# Minibinder design review: the TonB C-terminal domain

The target is the C-terminal region of a TonB protein from Flavobacteriaceae.

Target sequence: MKTKIILITLLMTTLSVFSQISPDITVTNEKFDPKTVAVPFVVLDEAPRFKKCKKITGNQLKKCFENHLNDFILNEIKYPEPYEKDALSARVFVAFKINRKGEIIDIKTRSNQKEKELFEKEVIRIINTIPKLKAGKHKGQKVTTSYSTVVTIAIQ

Starting binder: MELRDIFNILIKIYLNGLDDIISYEEFDKLIDVVQDYYDEHGSVSESFVEDTLSENPSFIEMYIYFREIIEQ

Backbone model:
Amino acid sequence: MKTKIILITLLMTTLSVFSQISPDITVTNEKFDPKTVAVPFVVLDEAPRFKKCKKITGNQLKKCFENHLNDFILNEIKYPEPYEKDALSARVFVAFKINRKGEIIDIKTRSNQKEKELFEKEVIRIINTIPKLKAGKHKGQKVTTSYSTVVTIAIQ
Amino acid sequence: MELRDIFNILIKIYLNGLDDIISYEEFDKLIDVVQDYYDEHGSVSESFVEDTLSENPSFIEMYIYFREIIEQ
């Protein structure tokens, strides 16, 4: 009878990253406290309203909010003077919340280069100038809404 | 889902926990790949987004979570 010793090398992979992301993302189907929870815009029952969206209802309300937000940003942006000739455009990833009073809070941004940092400051300024909104609703309650988008700034 | 919703989800995941793990340049390229597909095809299939995210396990798991909630 032959005895063989088999060496098995096990490759171990860790999946611990998943637990670090849960808090802001997991809200939609649980009982929730409307005073403390931020509801993501994509799963929200009723989007926040600009005044121009006052009469808009249903699925068109999300489109009304996004179209007016885009128009607001485009109309309010002040293009910084390029300090270097090759810095003609920037992409700024932005997230913010709209609280239960319709006020902007918790702005986060990310971009790449030093000149793109000037664009981040401009995006933060514009987002802070958004007029007071009508707060979003979820399950019949006024809630804080979390929203994220990209702002592309191009100097022609 | 519309392109706008896809980007909303991806940017939310990136800015709220993964910007330490994935560089701006890597995430910016991901956004370009999705945008280029939309520009070519007029829509973005869910299988394309999932295939594109397959190299980033944290993104794909959380993206699928949101998609399932939205589509119920």

All structures and binding effects here are model predictions, and experiments might show something different.

## Y14D and D28E

The first candidate swaps Y to D at position 14 and D to E at position 28. Binder Y14 rests against target R110, while binder D28 holds target R91 through a salt bridge and a backbone hydrogen bond. Within the binder, these changes sharply decrease predicted affinity. The model finds no reliable placement for the candidate. Losing the ring or lengthening the acid could each be responsible.

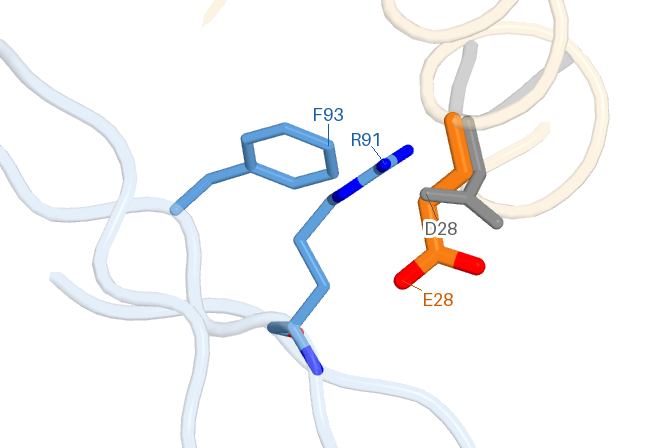
D28E beside target R91 and F93, overlaid on the earlier design's pose, with the old side chain gray, the new one orange and target residues blue. Here and below, any dashes link polar atoms that lie close in one sampled model; some don't hold up in repeat predictions, and the text doesn't count them.

## R4H and E61F

This candidate swaps R to H at position 4 and E to F at position 61. Binder R4 forms a salt bridge with target E66 and a hydrogen bond with target N67; binder E61 has no lasting partner. Once both are introduced, the predicted interaction weakens greatly. H4 only grazes E66, F61 stays unengaged, and the binder moves. A shorter, mostly neutral histidine is probably a poor substitute for arginine, though F61 may also contribute.

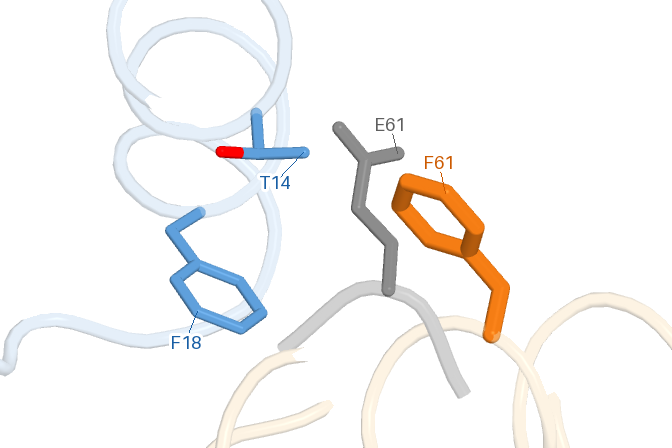
E61F with target T14 and F18.

## E2H and I13V

The swaps are E to H at position 2 and I to V at position 13. Binder E2 pairs with target K63, and binder I13 brushes target I25. According to the structural model, the pair decreases binding. Neither new residue keeps a contact, and binder R4 and I9 let go of target N67 and V42, respectively. The lost charge pair is a plausible cause, but the smaller valine could matter too.

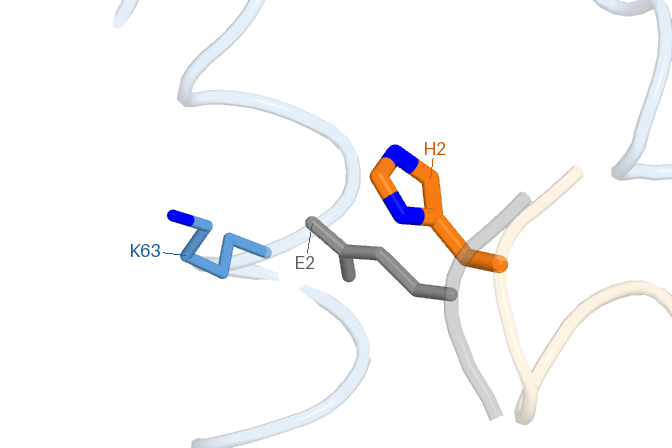
E2H with target K63.

## N8S and F66H

Here the swaps are N to S at position 8 and F to H at position 66. Binder N8 sits against target V42 and S148, and binder F66 covers target I25 and P40. Grafting these onto the running best loosens its predicted grip. S8 hydrogen-bonds with S148 but leaves V42, H66 disengages, and the binder settles differently. The added hydrogen bonding apparently does not repay the lost packing.

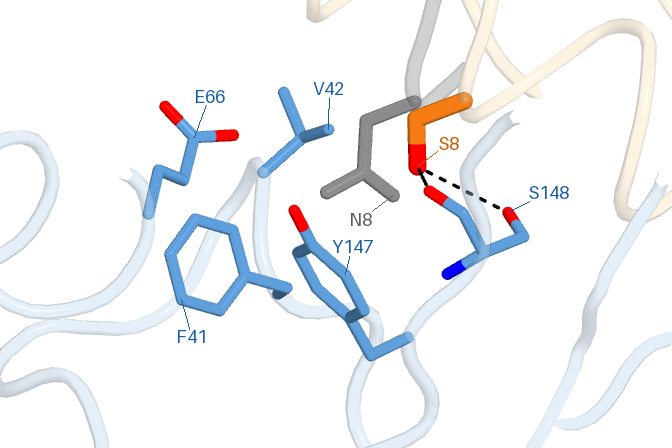
N8S with target V42, Y147 and S148.

## I11M and D28E

This candidate combines I to M at position 11 with D to E at position 28. Binder I11 nestles among target F93, S148, T149 and V150, and binder D28 pairs with target R91. Within the binder, the changes greatly decrease predicted affinity. No dependable complex emerges. D28E is suspect because both candidates carrying it end this way, but it is never tested alone, and flexible methionine may fit less well than branched isoleucine.

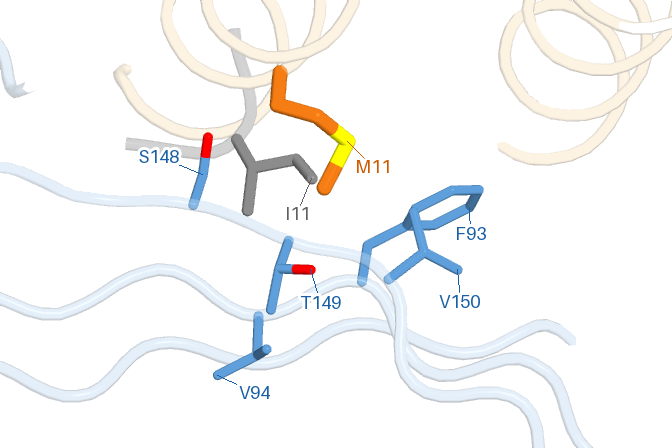
I11M with target F93, S148, T149 and V150.

## E25L and E61L

The swaps are E to L at position 25 and E to L at position 61. Binder E25 lightly touches target N112, while binder E61 has no regular contact. Once the leucines are introduced, the modelled interaction weakens. Binder L25 finds no partner, and L61 reaches target L11 in the hydrophobic N-terminal stretch. Meanwhile, binder I9 and F66 lose target V42 and P40, respectively, so the peripheral contact may come at the expense of the main site.

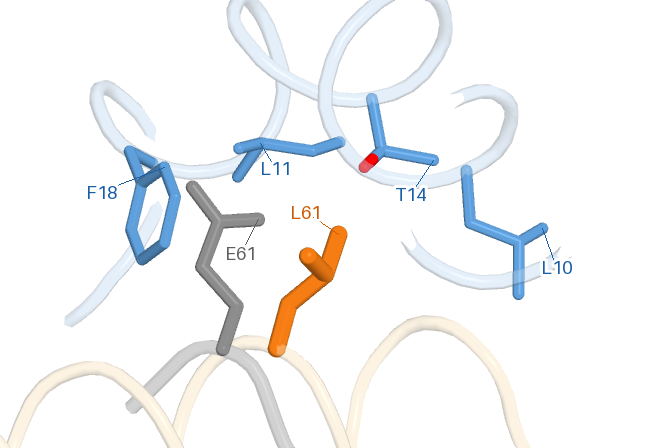
E61L with target L10, L11, T14 and F18.

## F27L

The only swap is F to L at position 27, where the binder's second helix meets target F93. According to the structural model, it decreases binding. L27 still touches F93, and binder Y14 gains a hydrogen bond to target R110, but the salt bridge from binder R4 to target E66 disappears. An aromatic ring probably fits F93 better, though the local contacts do not explain the distant loss.

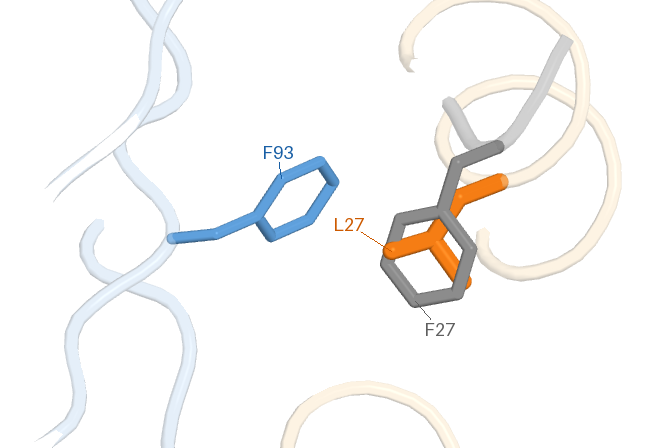
F27L with target F93.

## R4W

This candidate swaps R to W at position 4, replacing the binder's link to target E66 and N67. Grafting it onto the running best loosens the predicted grip considerably. W4 lies against target V150 instead, and the displaced binder loses contacts from I9 to target V42 and from F66 to target I25. Together with the histidine result, this suggests that the site needs arginine's reach, charge and hydrogen bonding.

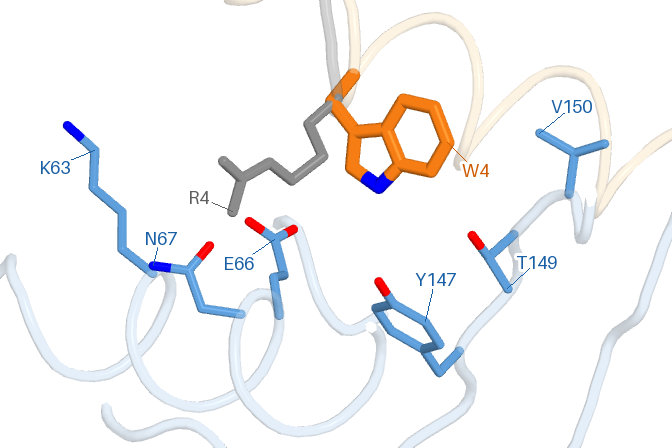
R4W with target E66, N67 and V150.

## N8S

The swap of N to S at position 8 now stands alone, at the binder's contact with target V42 and S148. Within the binder, it decreases predicted affinity. Serine again hydrogen-bonds with S148 and gives up V42. The binder repositions, separating its R4 from target N67 and its F66 from target P40. Serine may be too short to preserve the spacing, and it needs no help from F66H to cause a decline.

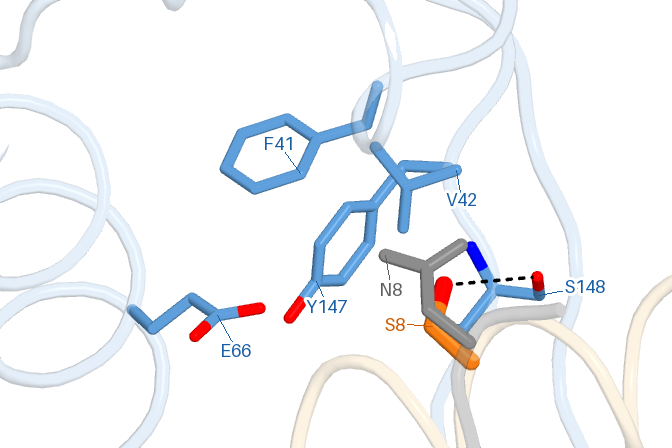
N8S alone, with target V42, Y147 and S148.

## N8F and S58T

The swaps are N to F at position 8 and S to T at position 58. Binder N8 contacts target V42 and S148, whereas binder S58 has no stable partner. Once both are introduced, the predicted interaction weakens markedly. F8 spreads across target P40, V42, Y147 and S148, and T58 remains unengaged. The binder moves, and its E2 and R4 lose target K63 and N67, respectively. The ring may push the first helix out of register, although T58 cannot be excluded.

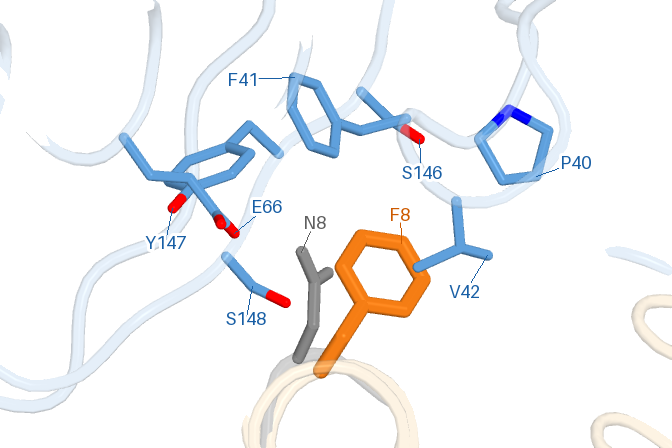
N8F with target P40, V42, Y147 and S148.

## I13N and L15G

This candidate swaps I to N at position 13 and L to G at position 15. Binder I13 skims target I25, while binder L15 lies on the strand formed by target F93, V94 and A95. According to the structural model, binding decreases steeply. The candidate cannot be placed with confidence. Glycine is the likelier cause, since it removes a central hydrophobic side chain and tends to destabilize helices, but the swaps are not separated.

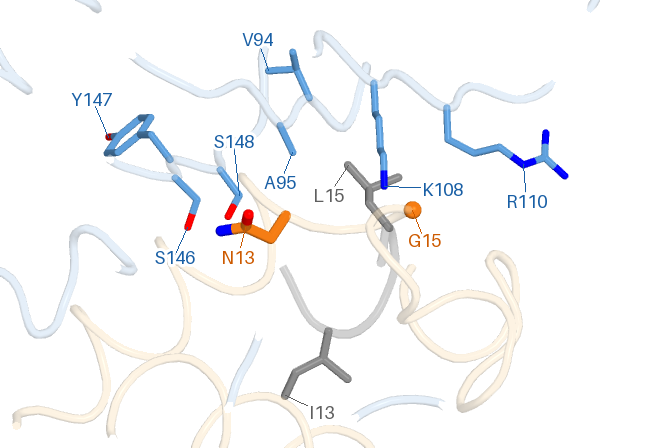
L15G and I13N overlaid on the earlier design's pose, with target V94, A95, K108 and R110.

## I11A and Y24T

The swaps are I to A at position 11 and Y to T at position 24. Binder I11 contacts target F93 and S148 through V150. Binder Y24 covers target F93 and R110 through N112, and hydrogen-bonds to the backbone of R91. Grafting both onto the running best greatly loosens its predicted grip. The binder adopts another orientation, with A11 retaining only F93 and T24 only R110. Shrinking both side chains probably leaves too little surface to locate the helices.

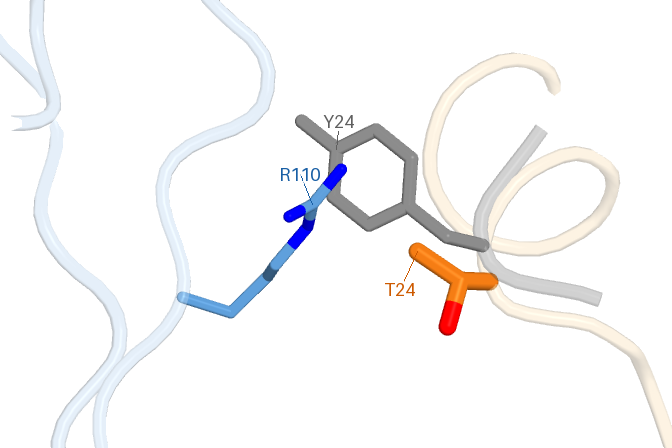
Y24T with target R110, the old binder overlaid on the new pose.

## N16E and I70A

This candidate swaps N to E at position 16 and I to A at position 70. Binder N16 hydrogen-bonds to target K108, and binder I70 touches target V42 and V43. Within the binder, these changes increase predicted affinity, and both carry forward in the new running best.

E16 only grazes target A95, K108 and S146, while A70 keeps V42. As the binder resettles, its Y24 gains a hydrogen bond to the backbone of target N112, though R4 loses its salt bridge to target E66. Attraction to K108 or reduced crowding near V42 might help, but the contacts do not clearly explain the gain.

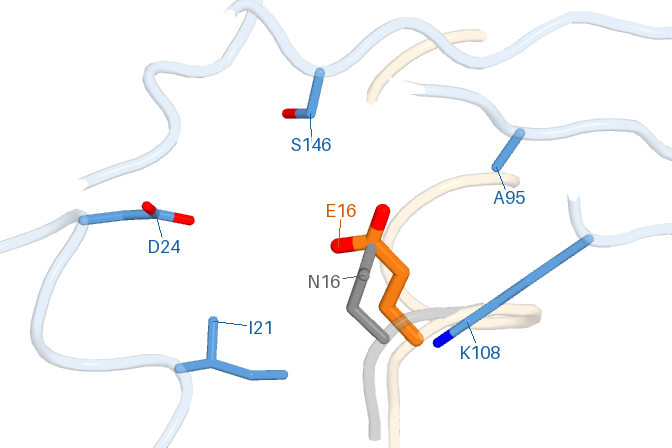
N16E with target A95, K108 and S146.

## I60L and I69K

The swaps are I to L at position 60 and I to K at position 69. Binder I60 makes no sustained target contact, and binder I69 leans on target V43. Once both are introduced, the predicted interaction strengthens, and this candidate becomes the running best. L60 stays off the interface, and K69 still touches V43, plausibly through its hydrocarbon stem. The unchanged contacts reveal neither the reason nor which swap matters.

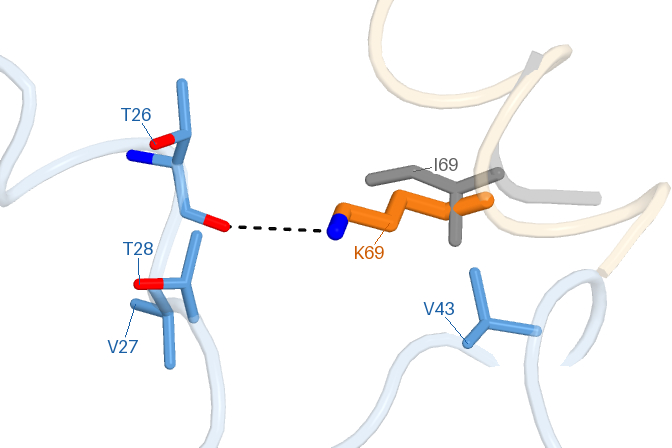
I69K with target T26, V27, T28 and V43.

## N8W

This candidate swaps N to W at position 8. In the running best, binder N8 contacts target V42, Y147 and S148 and hydrogen-bonds to the S148 backbone. According to the structural model, the swap sharply decreases binding. W8 hardly reaches S148, and the binder shifts, pulling R4 away from target E66 and N67. The indole is probably too large for the space asparagine occupies.

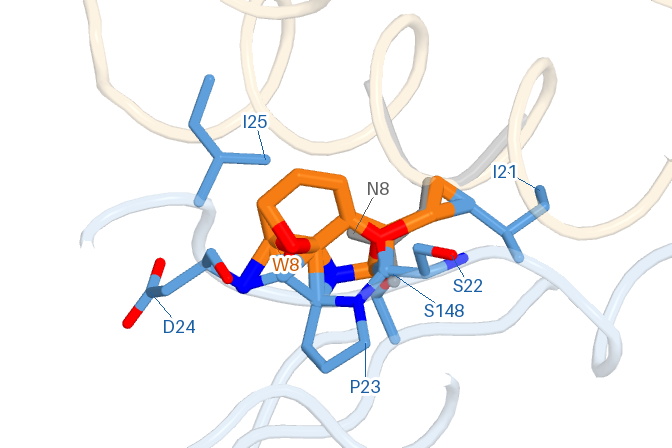
N8W with target I21 through I25 and S148, the old binder overlaid on the new pose.

## N8R and A70S

The swaps are N to R at position 8 and A to S at position 70. Binder N8 fits against target V42, Y147 and S148, and binder A70 also touches V42. Grafting these onto the running best loosens its predicted grip substantially. R8 reaches target F41 and Y147 and forms a salt bridge with target E66, while S70 keeps V42. However, the binder moves, and both position 8 and D5 leave V42. Excess bulk again seems likely, though the polar serine may share the cost.

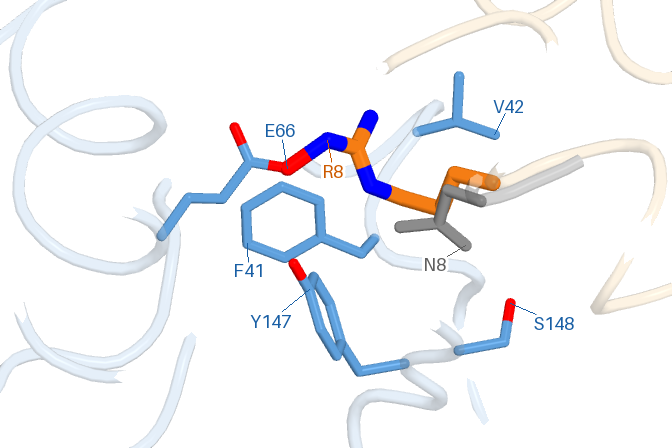
N8R with target F41, V42, E66, Y147 and S148.

## Y24I

The swap is Y to I at position 24. Binder Y24 lies against target F93, R110, S111 and N112 and hydrogen-bonds to the backbone of target R91. Within the binder, this change increases predicted affinity, giving a new running best. I24 keeps the same packing partners without the hydrogen bond. The binder adjusts, and its D28 now touches target F93 and N112. A compact hydrophobic side chain may let the second helix seat more closely, whereas threonine, tested only alongside I11A, may be too small or polar.

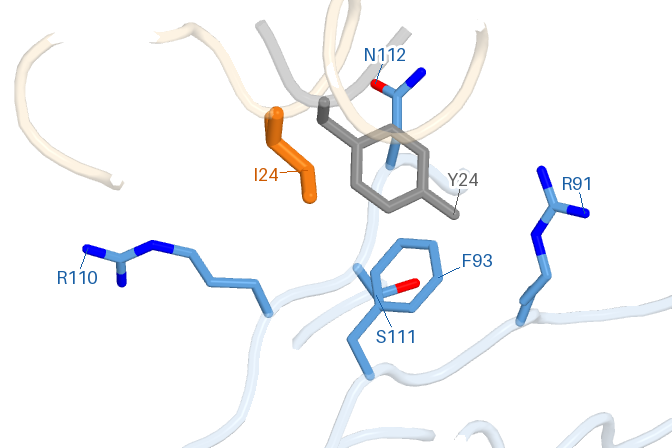
Y24I with target R91, F93, R110, S111 and N112.

## The resulting design

The best design overall carries N16E, Y24I, I60L, I69K and I70A. It is predicted to bind far better than the starting binder, with a confidently modelled interface.

Final binder: MELRDIFNILIKIYLEGLDDIISIEEFDKLIDVVQDYYDEHGSVSESFVEDTLSENPSFLEMYIYFREKAEQ

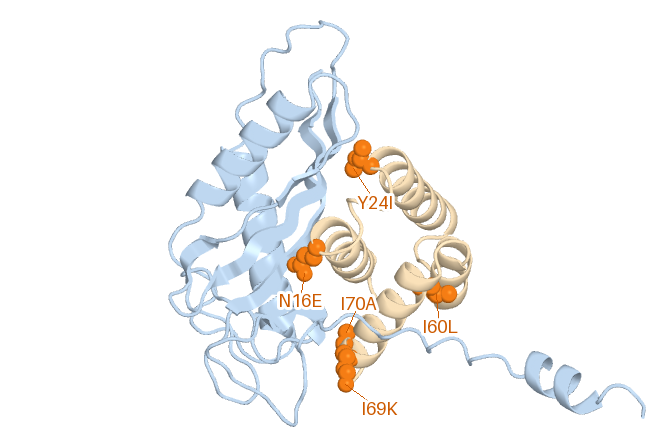
The final complex, with the target pale blue, the binder pale orange and side chains that differ from the start as orange spheres.

## What this target wants

The predictions favor hydrophobic coverage of target F93 and the neighboring strands by binder I11, L15, I24, F27 and I31. Single swaps support isoleucine over tyrosine at position 24 and phenylalanine over leucine at position 27. Evidence against shrinking positions 11 and 15 comes only from paired swaps.

Around this center, the model favors complementary charges: binder R4 against target E66 and N67, binder D28 and D32 against target R91, and binder D19 against target R110, beside binder Y14. The R4 salt bridge is present again in the final design, and aspartate remains the safer choice at position 28. Binder position 8 appears to need a medium-sized polar side chain against target V42 and S148, since every candidate replacing its asparagine, with something smaller or larger, has weaker predicted binding.

Target I25, P40, V42 and V43 offer another nonpolar patch, met by binder I9, F66, K69 and A70, where the edge tolerates lysine and alanine. The predictions argue against bulky residues at position 8, rings at position 4, and new contacts that pull the first helix away from V42 and the E66 and N67 site.